Antibody Fv designs against an AMP-dependent synthetase/ligase domain-containing protein from Planctomycetota

Target sequence: MPSDLEQVRTIKSQTLAIIAELTANPKPTYYIDGQTVSWNDYLTNLQATVDWCERKLAGEEPFEIHSQGMT

Starting design: VH: QVQLQQSGPEVVKPGASVKMSCKASGYNFTSSAMHWVRQKPGQGLDWIGYIFIGLGYPDYDEKFKGKATLTSDTSTSTAYMELSSLRSEDTAVYYCARELDYREGGWAIAYWGQGTLVTVSS VL: DIVMTQSPDSLAVSLGERVTMNCKSSQSLLYSSRNKNALAWYQQKPGQSPKLLIYWASTRASGVPDRFSGSGSGTDFTLTISSVQAEDVAVYYCQQLLLSYTFGGGTKLEIK

A model of the two together, with the target as the first chain:
């Protein structure tokens, strides 16, 4: 089984691919798990998922490497 | 308008469990995290954990792991917290609170429920 | 865990005075992806739920009077009330949202 970090990276990569498809080929609505979701709501949910992934990855990696680049 | 309606007060004996609810309305329930916060009488705010509703994924402060269980039901827009093995020092008000979603700027707990008082007495 | 320390524990001031209160974290709150500090300030009036005042260290939440401002970066943060009003009697909490979402111990503000 992939590690939790590997799974989070996979989720992030897959979510970003969906976002790319939504922005390239927008539709007014989508059918997700049997429910109609607007383009704006779907995109917002995908962006929230990416943000959550980034939070999880930041908590596990040396955050100071990027910050130290400012010094 | 965003509303978080929490379940009513509970009075229980030591060793009991309680499951409280937080019904959300007026926003996209799956686009943000729901946080839970404890406030003991006369004391400060104590972060318990959150659940990212979009994935149903909970995260806990270390001291609440095994004590608190966070779940949600997207069909009813309701978040739940179960507290187990209650002791007298668990007497507190327990808040649910919604984090701003990505489009609102994120990373802030903007909307709070009214709190659920749990009293643990022998 | 990131420890959040607030000071002072309490203070009493006259109406219209400028008030500052401090929040210190045990490690940097800079979230480099957004170049912002993951710190929020909350107001809790007696008998009420907390209310968000400031997030990302310096962004005022919707509906919050402009007498409230946040500043600071890294590990040292300040909440300022430029001219204290009677309705500002409350306990003020800082919270880090980078890791484990820890609250500070609070600063109680009273009016003389």
């Amino acid at each position: 089984m992939p590690s939790d970090l590997e799974q989070v990276r996979t989720i992030k990569s897959q979510t970003l691919a969906i976002i790319a498809e939504l922005t390239a080929n927008p539709k007014p609505t989508y059918y997700i798990d049997g429910q109609t979701v607007s383009w704006n709501d779907y995109l917002t949910n995908l962006q929230a998922t990416v943000d959550w992934c980034e939070r999880k990855l930041a908590g596990e990696e040396p955050f100071e490497i990027h910050s130290q680049g400012m010094t | 308008q965003v509303q978080l309606q929490q379940s009513g007060p509970e009075v229980v004996k030591p060793g009991a469990s309680v499951k409280m609810s937080c019904k959300a309305s007026g926003y996209n329930f799956t686009s943000s995290a729901m946080h839970w916060v404890r406030q003991k009488p006369g004391q400060g705010l104590d972060w318990i954990g959150y659940i990212f509703i979009g994935l149903g994924y909970p995260d806990y402060d270390e001291k609440f792991k095994g004590k608190a269980t966070l779940t949600s039901d997207t069909s009813t827009s309701t978040a739940y917290m179960e507290l187990s093995s209650l002791r007298s020092e668990d007497t507190a008000v327990y808040y649910c609170a919604r984090e701003l979603d990505y489009r609102e700027g994120g990373w802030a707990i903007a909307y709070w429920g009214q709190g659920t008082l749990v009293t643990v007495s022998s | 865990d990131i420890v959040m320390t607030q000071s002072p524990d309490s203070l009493a001031v006259s109406l219209g005075e400028r008030v500052t209160m401090n929040c210190k974290s045990s490690q940097s709150l800079l979230y480099s992806s957004r170049n912002k500090n993951a710190l929020a300030w909350y107001q809790q009036k007696p008998g009420q739920s907390p209310k968000l005042l400031i997030y990302w260290a310096s962004t005022r939440a919707s509906g919050v009077p402009d007498r409230f401002s946040g500043s600071g970066s890294g590990t040292d943060f300040t909440l300022t009330i430029s001219s204290v009003q009677a309705e500002d009697v409350a306990v003020y909490y800082c919270q880090q949202l980078l890791l484990s979402y820890t609250f500070g111990g609070g600063t109680k503000l009273e009016i003389k």

The site was mainly a helical stretch of the target, running from Thr44 to Gly59. In the starting design, heavy CDR-H1 met Asn45, heavy CDR-H2 surrounded Trp52, and heavy CDR-H3 and the light chain covered the charged residues Asp51 and Arg55. Numbering is sequential along each chain. Binder residues are marked heavy or light, and all others are the target's. Every structure and binding outcome here was computed, and nothing was measured. Each mutant was made from the running best and compared with it.

The first edit was heavy W107M, in CDR-H3, where the tryptophan hydrogen-bonded to Asp51 and lay against Arg55. The mutant was a better predicted binder and became the running best. Methionine gave up the hydrogen bond but stayed on Arg55, while heavy Leu55 gained contact with Ile11 and Thr49, and heavy Tyr102 with Asp51. The slimmer, flexible side chain probably let the neighboring loops settle closer.

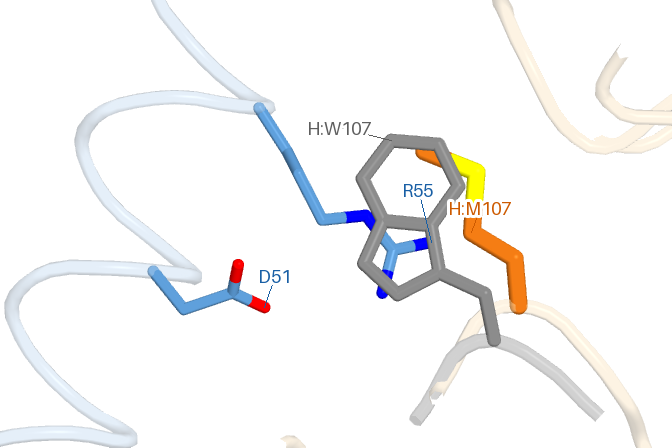
Heavy W107M beside Asp51 and Arg55, with the old side chain gray, the new one orange and the target's residues blue. Only one of the repeated predictions is pictured each time, with dashes for its possible hydrogen bonds; some don't hold up in repeat predictions, and the text doesn't count them.

Heavy S31N changed a CDR-H1 serine that only brushed Thr44, Asn45 and Ala48. This gave a poorer predicted binder. Asparagine touched the same residues just as lightly, and heavy Asn28 lost its hydrogen bond to Asn45. The larger side chain may have disturbed the loop's fit without adding anything of its own.

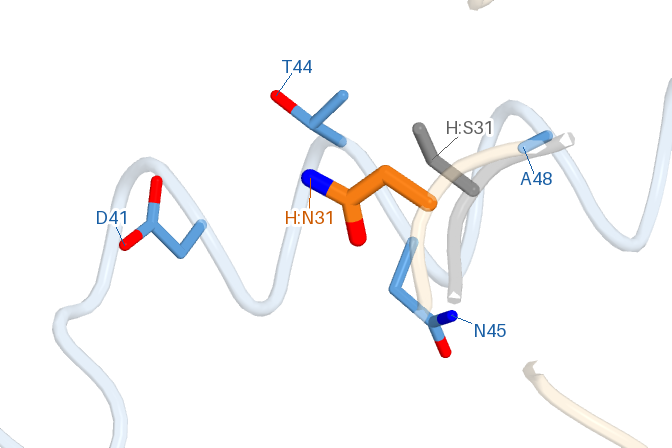
Heavy S31N near Asp41, Thr44, Asn45 and Ala48.

In CDR-H2, heavy D59W replaced an aspartate that formed a salt bridge with Lys56. The result was a poorer predicted binder. Tryptophan rested against the lysine, but a neutral ring cannot form an ion pair, and the packing apparently did not make up for it.

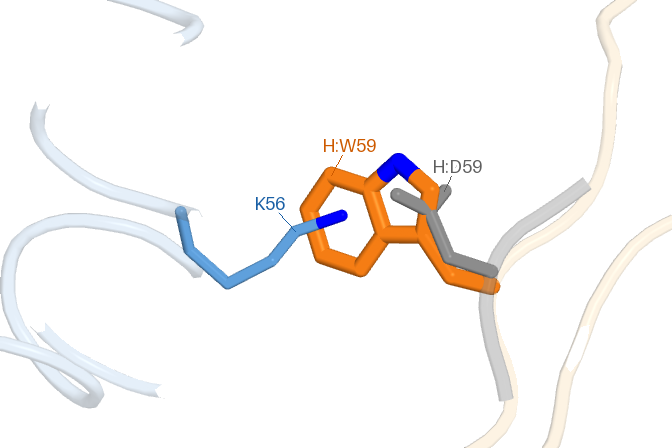
Heavy D59W next to Lys56.

Heavy G54R put a long side chain on a CDR-H2 glycine that had no lasting contact with the target. It made a better predicted binder and was carried forward. Arginine lay along Asn45 and hydrogen-bonded to Thr49. Its length and its guanidinium tip, rich in hydrogen-bond donors, likely let it use a polar patch that glycine could not reach.

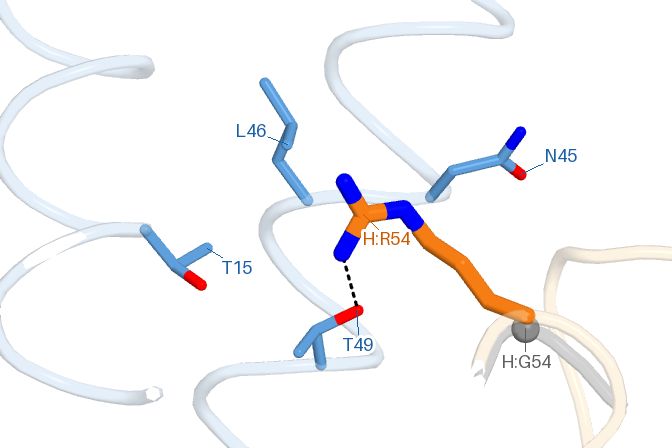
Heavy G54R with Thr15, Asn45, Leu46 and Thr49.

Heavy T30P removed a CDR-H1 threonine that hydrogen-bonded to Asn45. A better predicted binder resulted, and it took over as the running best. Proline only grazed Asn45, and at the far end of the site light Tyr31 regained a contact with Ala58 that had lapsed since the start. These contacts do not readily explain the gain. Proline restricts the backbone, so it may have held the loop in a suitable shape.

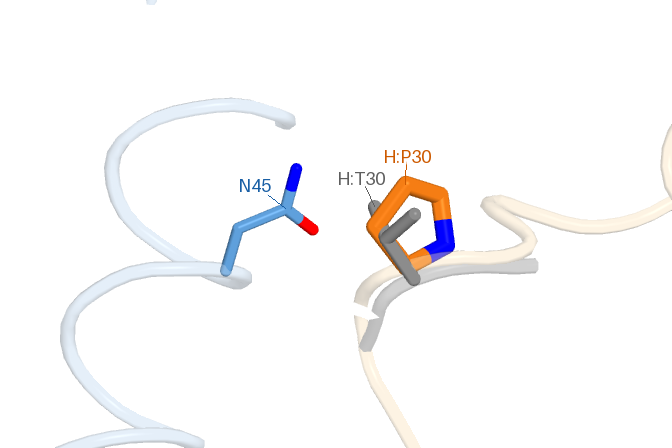
Heavy T30P beside Asn45.

Heavy R103K exchanged the CDR-H3 arginine that both hydrogen-bonded to Thr44 and packed against it. The mutant was a comparable predicted binder, so arginine stayed. Lysine made both interactions, which suggests that either long, basic side chain can serve here.

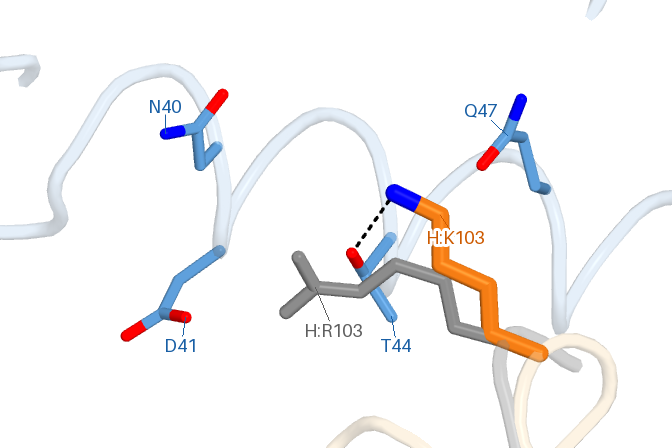
Heavy R103K with Asn40, Asp41, Thr44 and Gln47.

In CDR-L1, light Y31W enlarged a tyrosine that sat against Arg55 and Ala58. This mutant was a poorer predicted binder. Tryptophan kept Arg55 but lost Ala58, although light Arg34 picked up a salt bridge with Glu54. The double ring probably fitted this part of the helix less well than tyrosine's single ring.

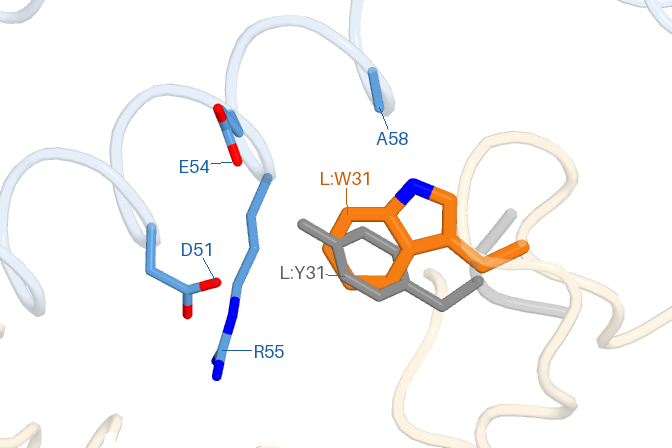
Light Y31W with Asp51, Glu54, Arg55 and Ala58.

Light L99W altered a CDR-L3 leucine that by then made only glancing contact with Gly59. It was neither a better nor a poorer predicted binder, and was not kept. Tryptophan packed against Gly59, while light Tyr31 came off Ala58. Extra contact at this edge of the site seemed to be worth little.

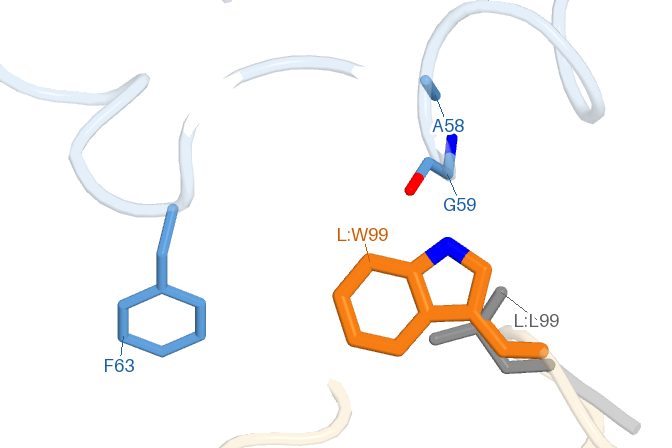
Light L99W near Ala58, Gly59 and Phe63.

Heavy Y50F took the hydroxyl off a CDR-H2 tyrosine that hydrogen-bonded to Trp52 and pressed against it. The edit produced a poorer predicted binder. The ring stayed on Trp52, but the hydrogen bond was gone. Heavy Leu55 also lost Thr49, heavy Tyr102 lost Asp51, and light Tyr31 lost Ala58. Such scattered losses suggest that the hydroxyl helped position the whole Fv on the helix.

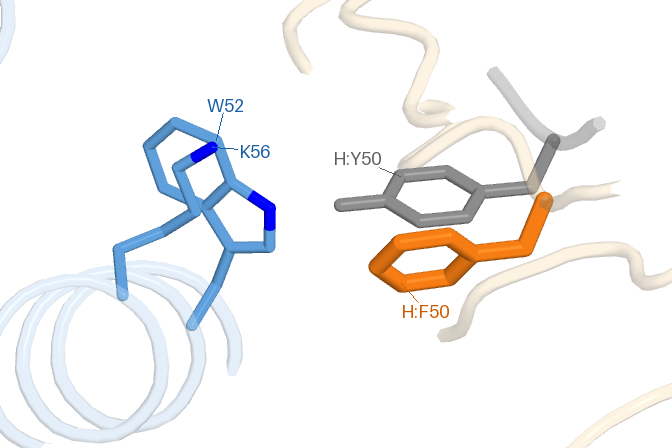
Heavy Y50F beside Trp52 and Lys56.

Light Y31N put a small polar residue in place of the tyrosine lying on Arg55 and Ala58. It was a poorer predicted binder than the running best. Asparagine made no stable contact with the target. Heavy Asp101 gained contact with Thr44, but heavy Leu55 left Thr49 and heavy Tyr102 left Asp51. Taken with the tryptophan result, this points to a need for a ring of about tyrosine's size, able to span both Arg55 and Ala58.

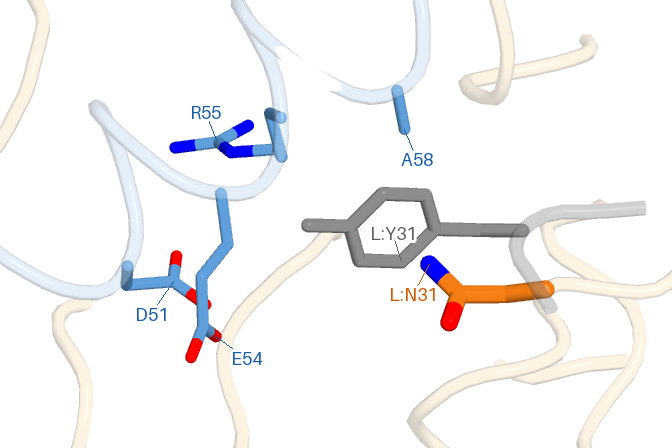
Light Y31N with Asp51, Glu54, Arg55 and Ala58.

Light L99G removed the leucine side chain that skimmed Gly59. The outcome was a similar predicted binder, and the running best stood. Glycine had no persistent target contact, and light Tyr31 again lost Ala58. The leucine had apparently been contributing little.

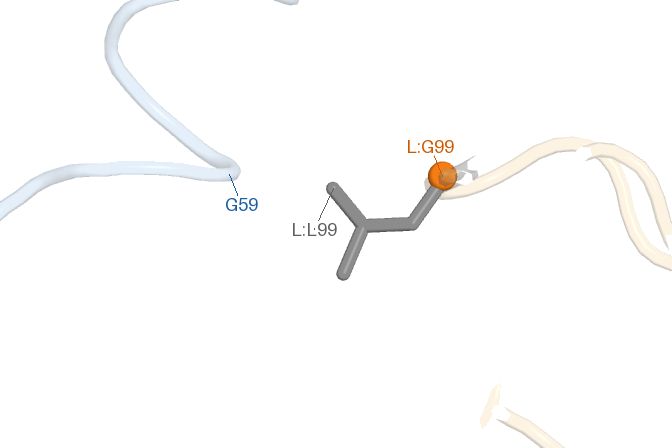
Light L99G near Gly59.

Heavy L55F changed the CDR-H2 leucine nestled among Ile11, Thr49 and Trp52. The mutant was a far poorer predicted binder. It could not be placed reliably on the target, so there were no new contacts to interpret. One plausible reason is that a rigid, flat ring could not fit the hydrophobic recess that held the smaller, branched leucine.

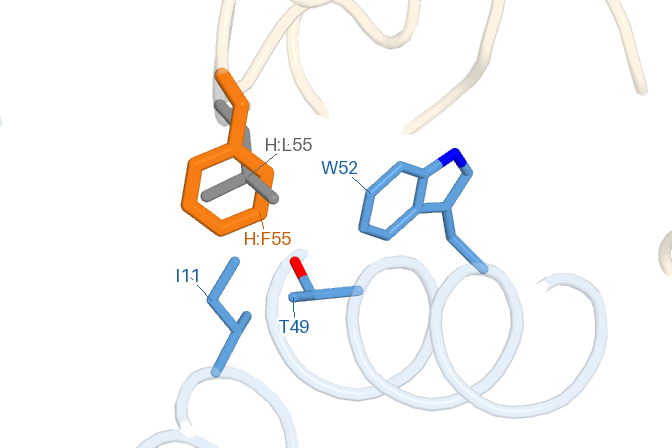
Heavy L55F with Ile11, Thr49 and Trp52.

Light L99I swapped the leucine at the fringe of Gly59 for its isomer. As a predicted binder it was level with the running best, and leucine was retained. Isoleucine touched Gly59 just as faintly, and the contact between light Tyr31 and Ala58 dropped out. With large, medium and absent side chains all faring alike, the position appeared permissive.

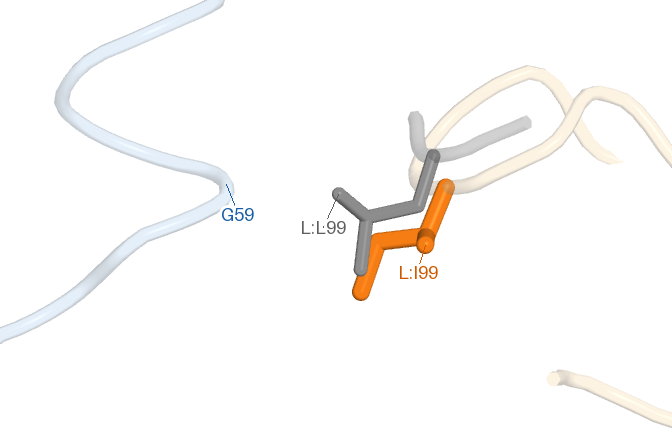
Light L99I near Gly59.

Heavy Y57I replaced another CDR-H2 tyrosine resting on Trp52. This gave a comparable predicted binder and was not adopted. Isoleucine also packed against Trp52. Unlike heavy Tyr50, this tyrosine had made no hydrogen bond to the target, so a hydrophobic surface was probably all that was needed.

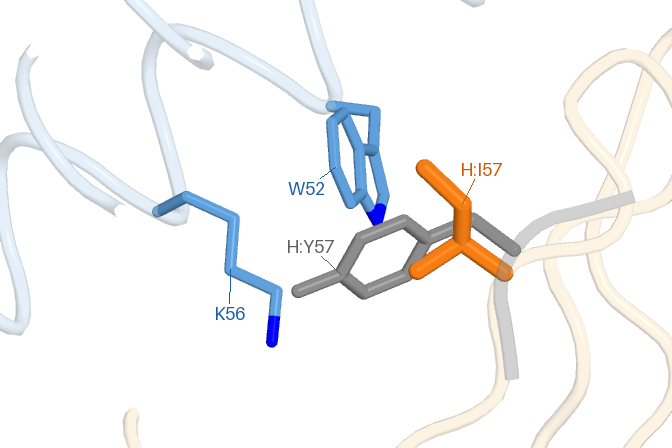
Heavy Y57I beside Trp52 and Lys56.

Heavy R54K substituted lysine for the arginine that lay along Asn45 and hydrogen-bonded to Thr49. A far poorer predicted binder came of it. Lysine still packed on Asn45, but it formed a salt bridge with Asp33 and made no bond to Thr49. The benefit of arginine thus seemed to come from its reach and hydrogen-bonding geometry more than from its charge, though the contacts do not fully explain so large a drop.

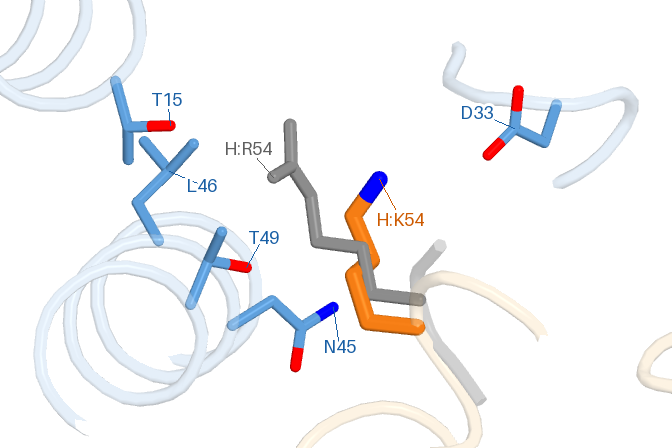
Heavy R54K with Thr15, Asp33, Asn45, Leu46 and Thr49.

Heavy P30Y replaced the proline that grazed Asn45. The mutant was a poorer predicted binder. Tyrosine made only marginal contact with Gln35 and Asn45. Heavy Asn28 lost both its packing on Asp41 and its hydrogen bond to that residue's backbone, and heavy Asp59 came near the like charge of Glu60. As with threonine, the loop lacked proline's constraint, which fits the idea that shape mattered more here than direct contact.

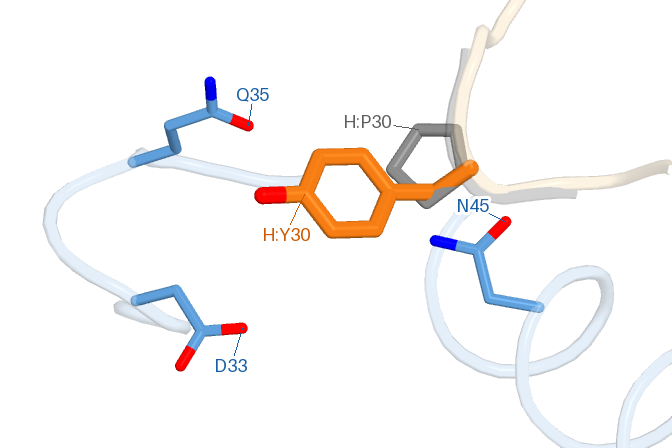
Heavy P30Y near Asp33, Gln35 and Asn45.

The best design overall carried heavy W107M + G54R + T30P, with the light chain unchanged. It was a far better predicted binder than the starting design, and its interface was modelled with confidence.

Final design: VH: QVQLQQSGPEVVKPGASVKMSCKASGYNFPSSAMHWVRQKPGQGLDWIGYIFIRLGYPDYDEKFKGKATLTSDTSTSTAYMELSSLRSEDTAVYYCARELDYREGGMAIAYWGQGTLVTVSS VL: DIVMTQSPDSLAVSLGERVTMNCKSSQSLLYSSRNKNALAWYQQKPGQSPKLLIYWASTRASGVPDRFSGSGSGTDFTLTISSVQAEDVAVYYCQQLLLSYTFGGGTKLEIK

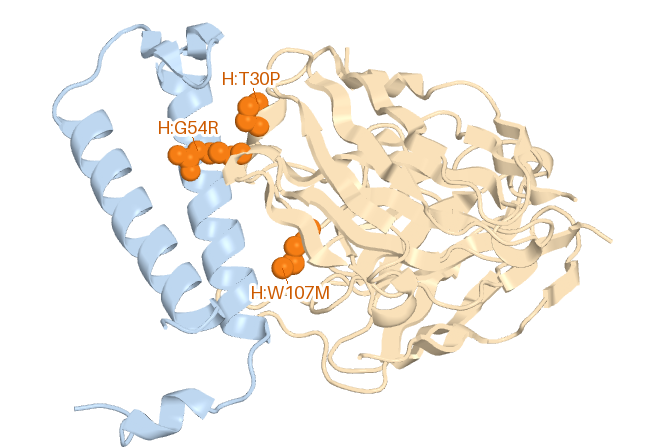
The whole final complex, with the target pale blue, the binder pale orange and the side chains that differ from the start as orange spheres.

The predictions favored a close hydrophobic fit around Trp52, with a few well-placed polar bonds. That meant tyrosine with its hydroxyl at heavy 50, leucine at heavy 55 among Ile11, Thr49 and Trp52, and either tyrosine or isoleucine at heavy 57. Toward Asn45, they favored arginine at heavy 54 to reach Thr49, proline at heavy 30 and a small serine at heavy 31. Elsewhere they favored aspartate at heavy 59 for Lys56, methionine over tryptophan at heavy 107, and tyrosine at light 31 across Arg55 and Ala58. Heavy 103 accepted arginine or lysine, and light 99 tolerated everything tried.

Several other residues carried contacts but were never varied, so their preferences are unknown. Heavy Asn28 bonded to Asp41 and Asn45, heavy Phe52 covered Ala48, Thr49 and Trp52, and heavy Tyr102 lay on Gln47 and Asp51. Heavy Glu99 and light Tyr101 engaged Arg55, and light Arg34 paired with Asp51.

The changes the predictions disfavored most were phenylalanine at heavy 55 and lysine at heavy 54. They also argued against dropping the heavy 50 hydroxyl or the heavy 59 charge, adding bulk at heavy 30 or 31, and making light 31 larger or much smaller.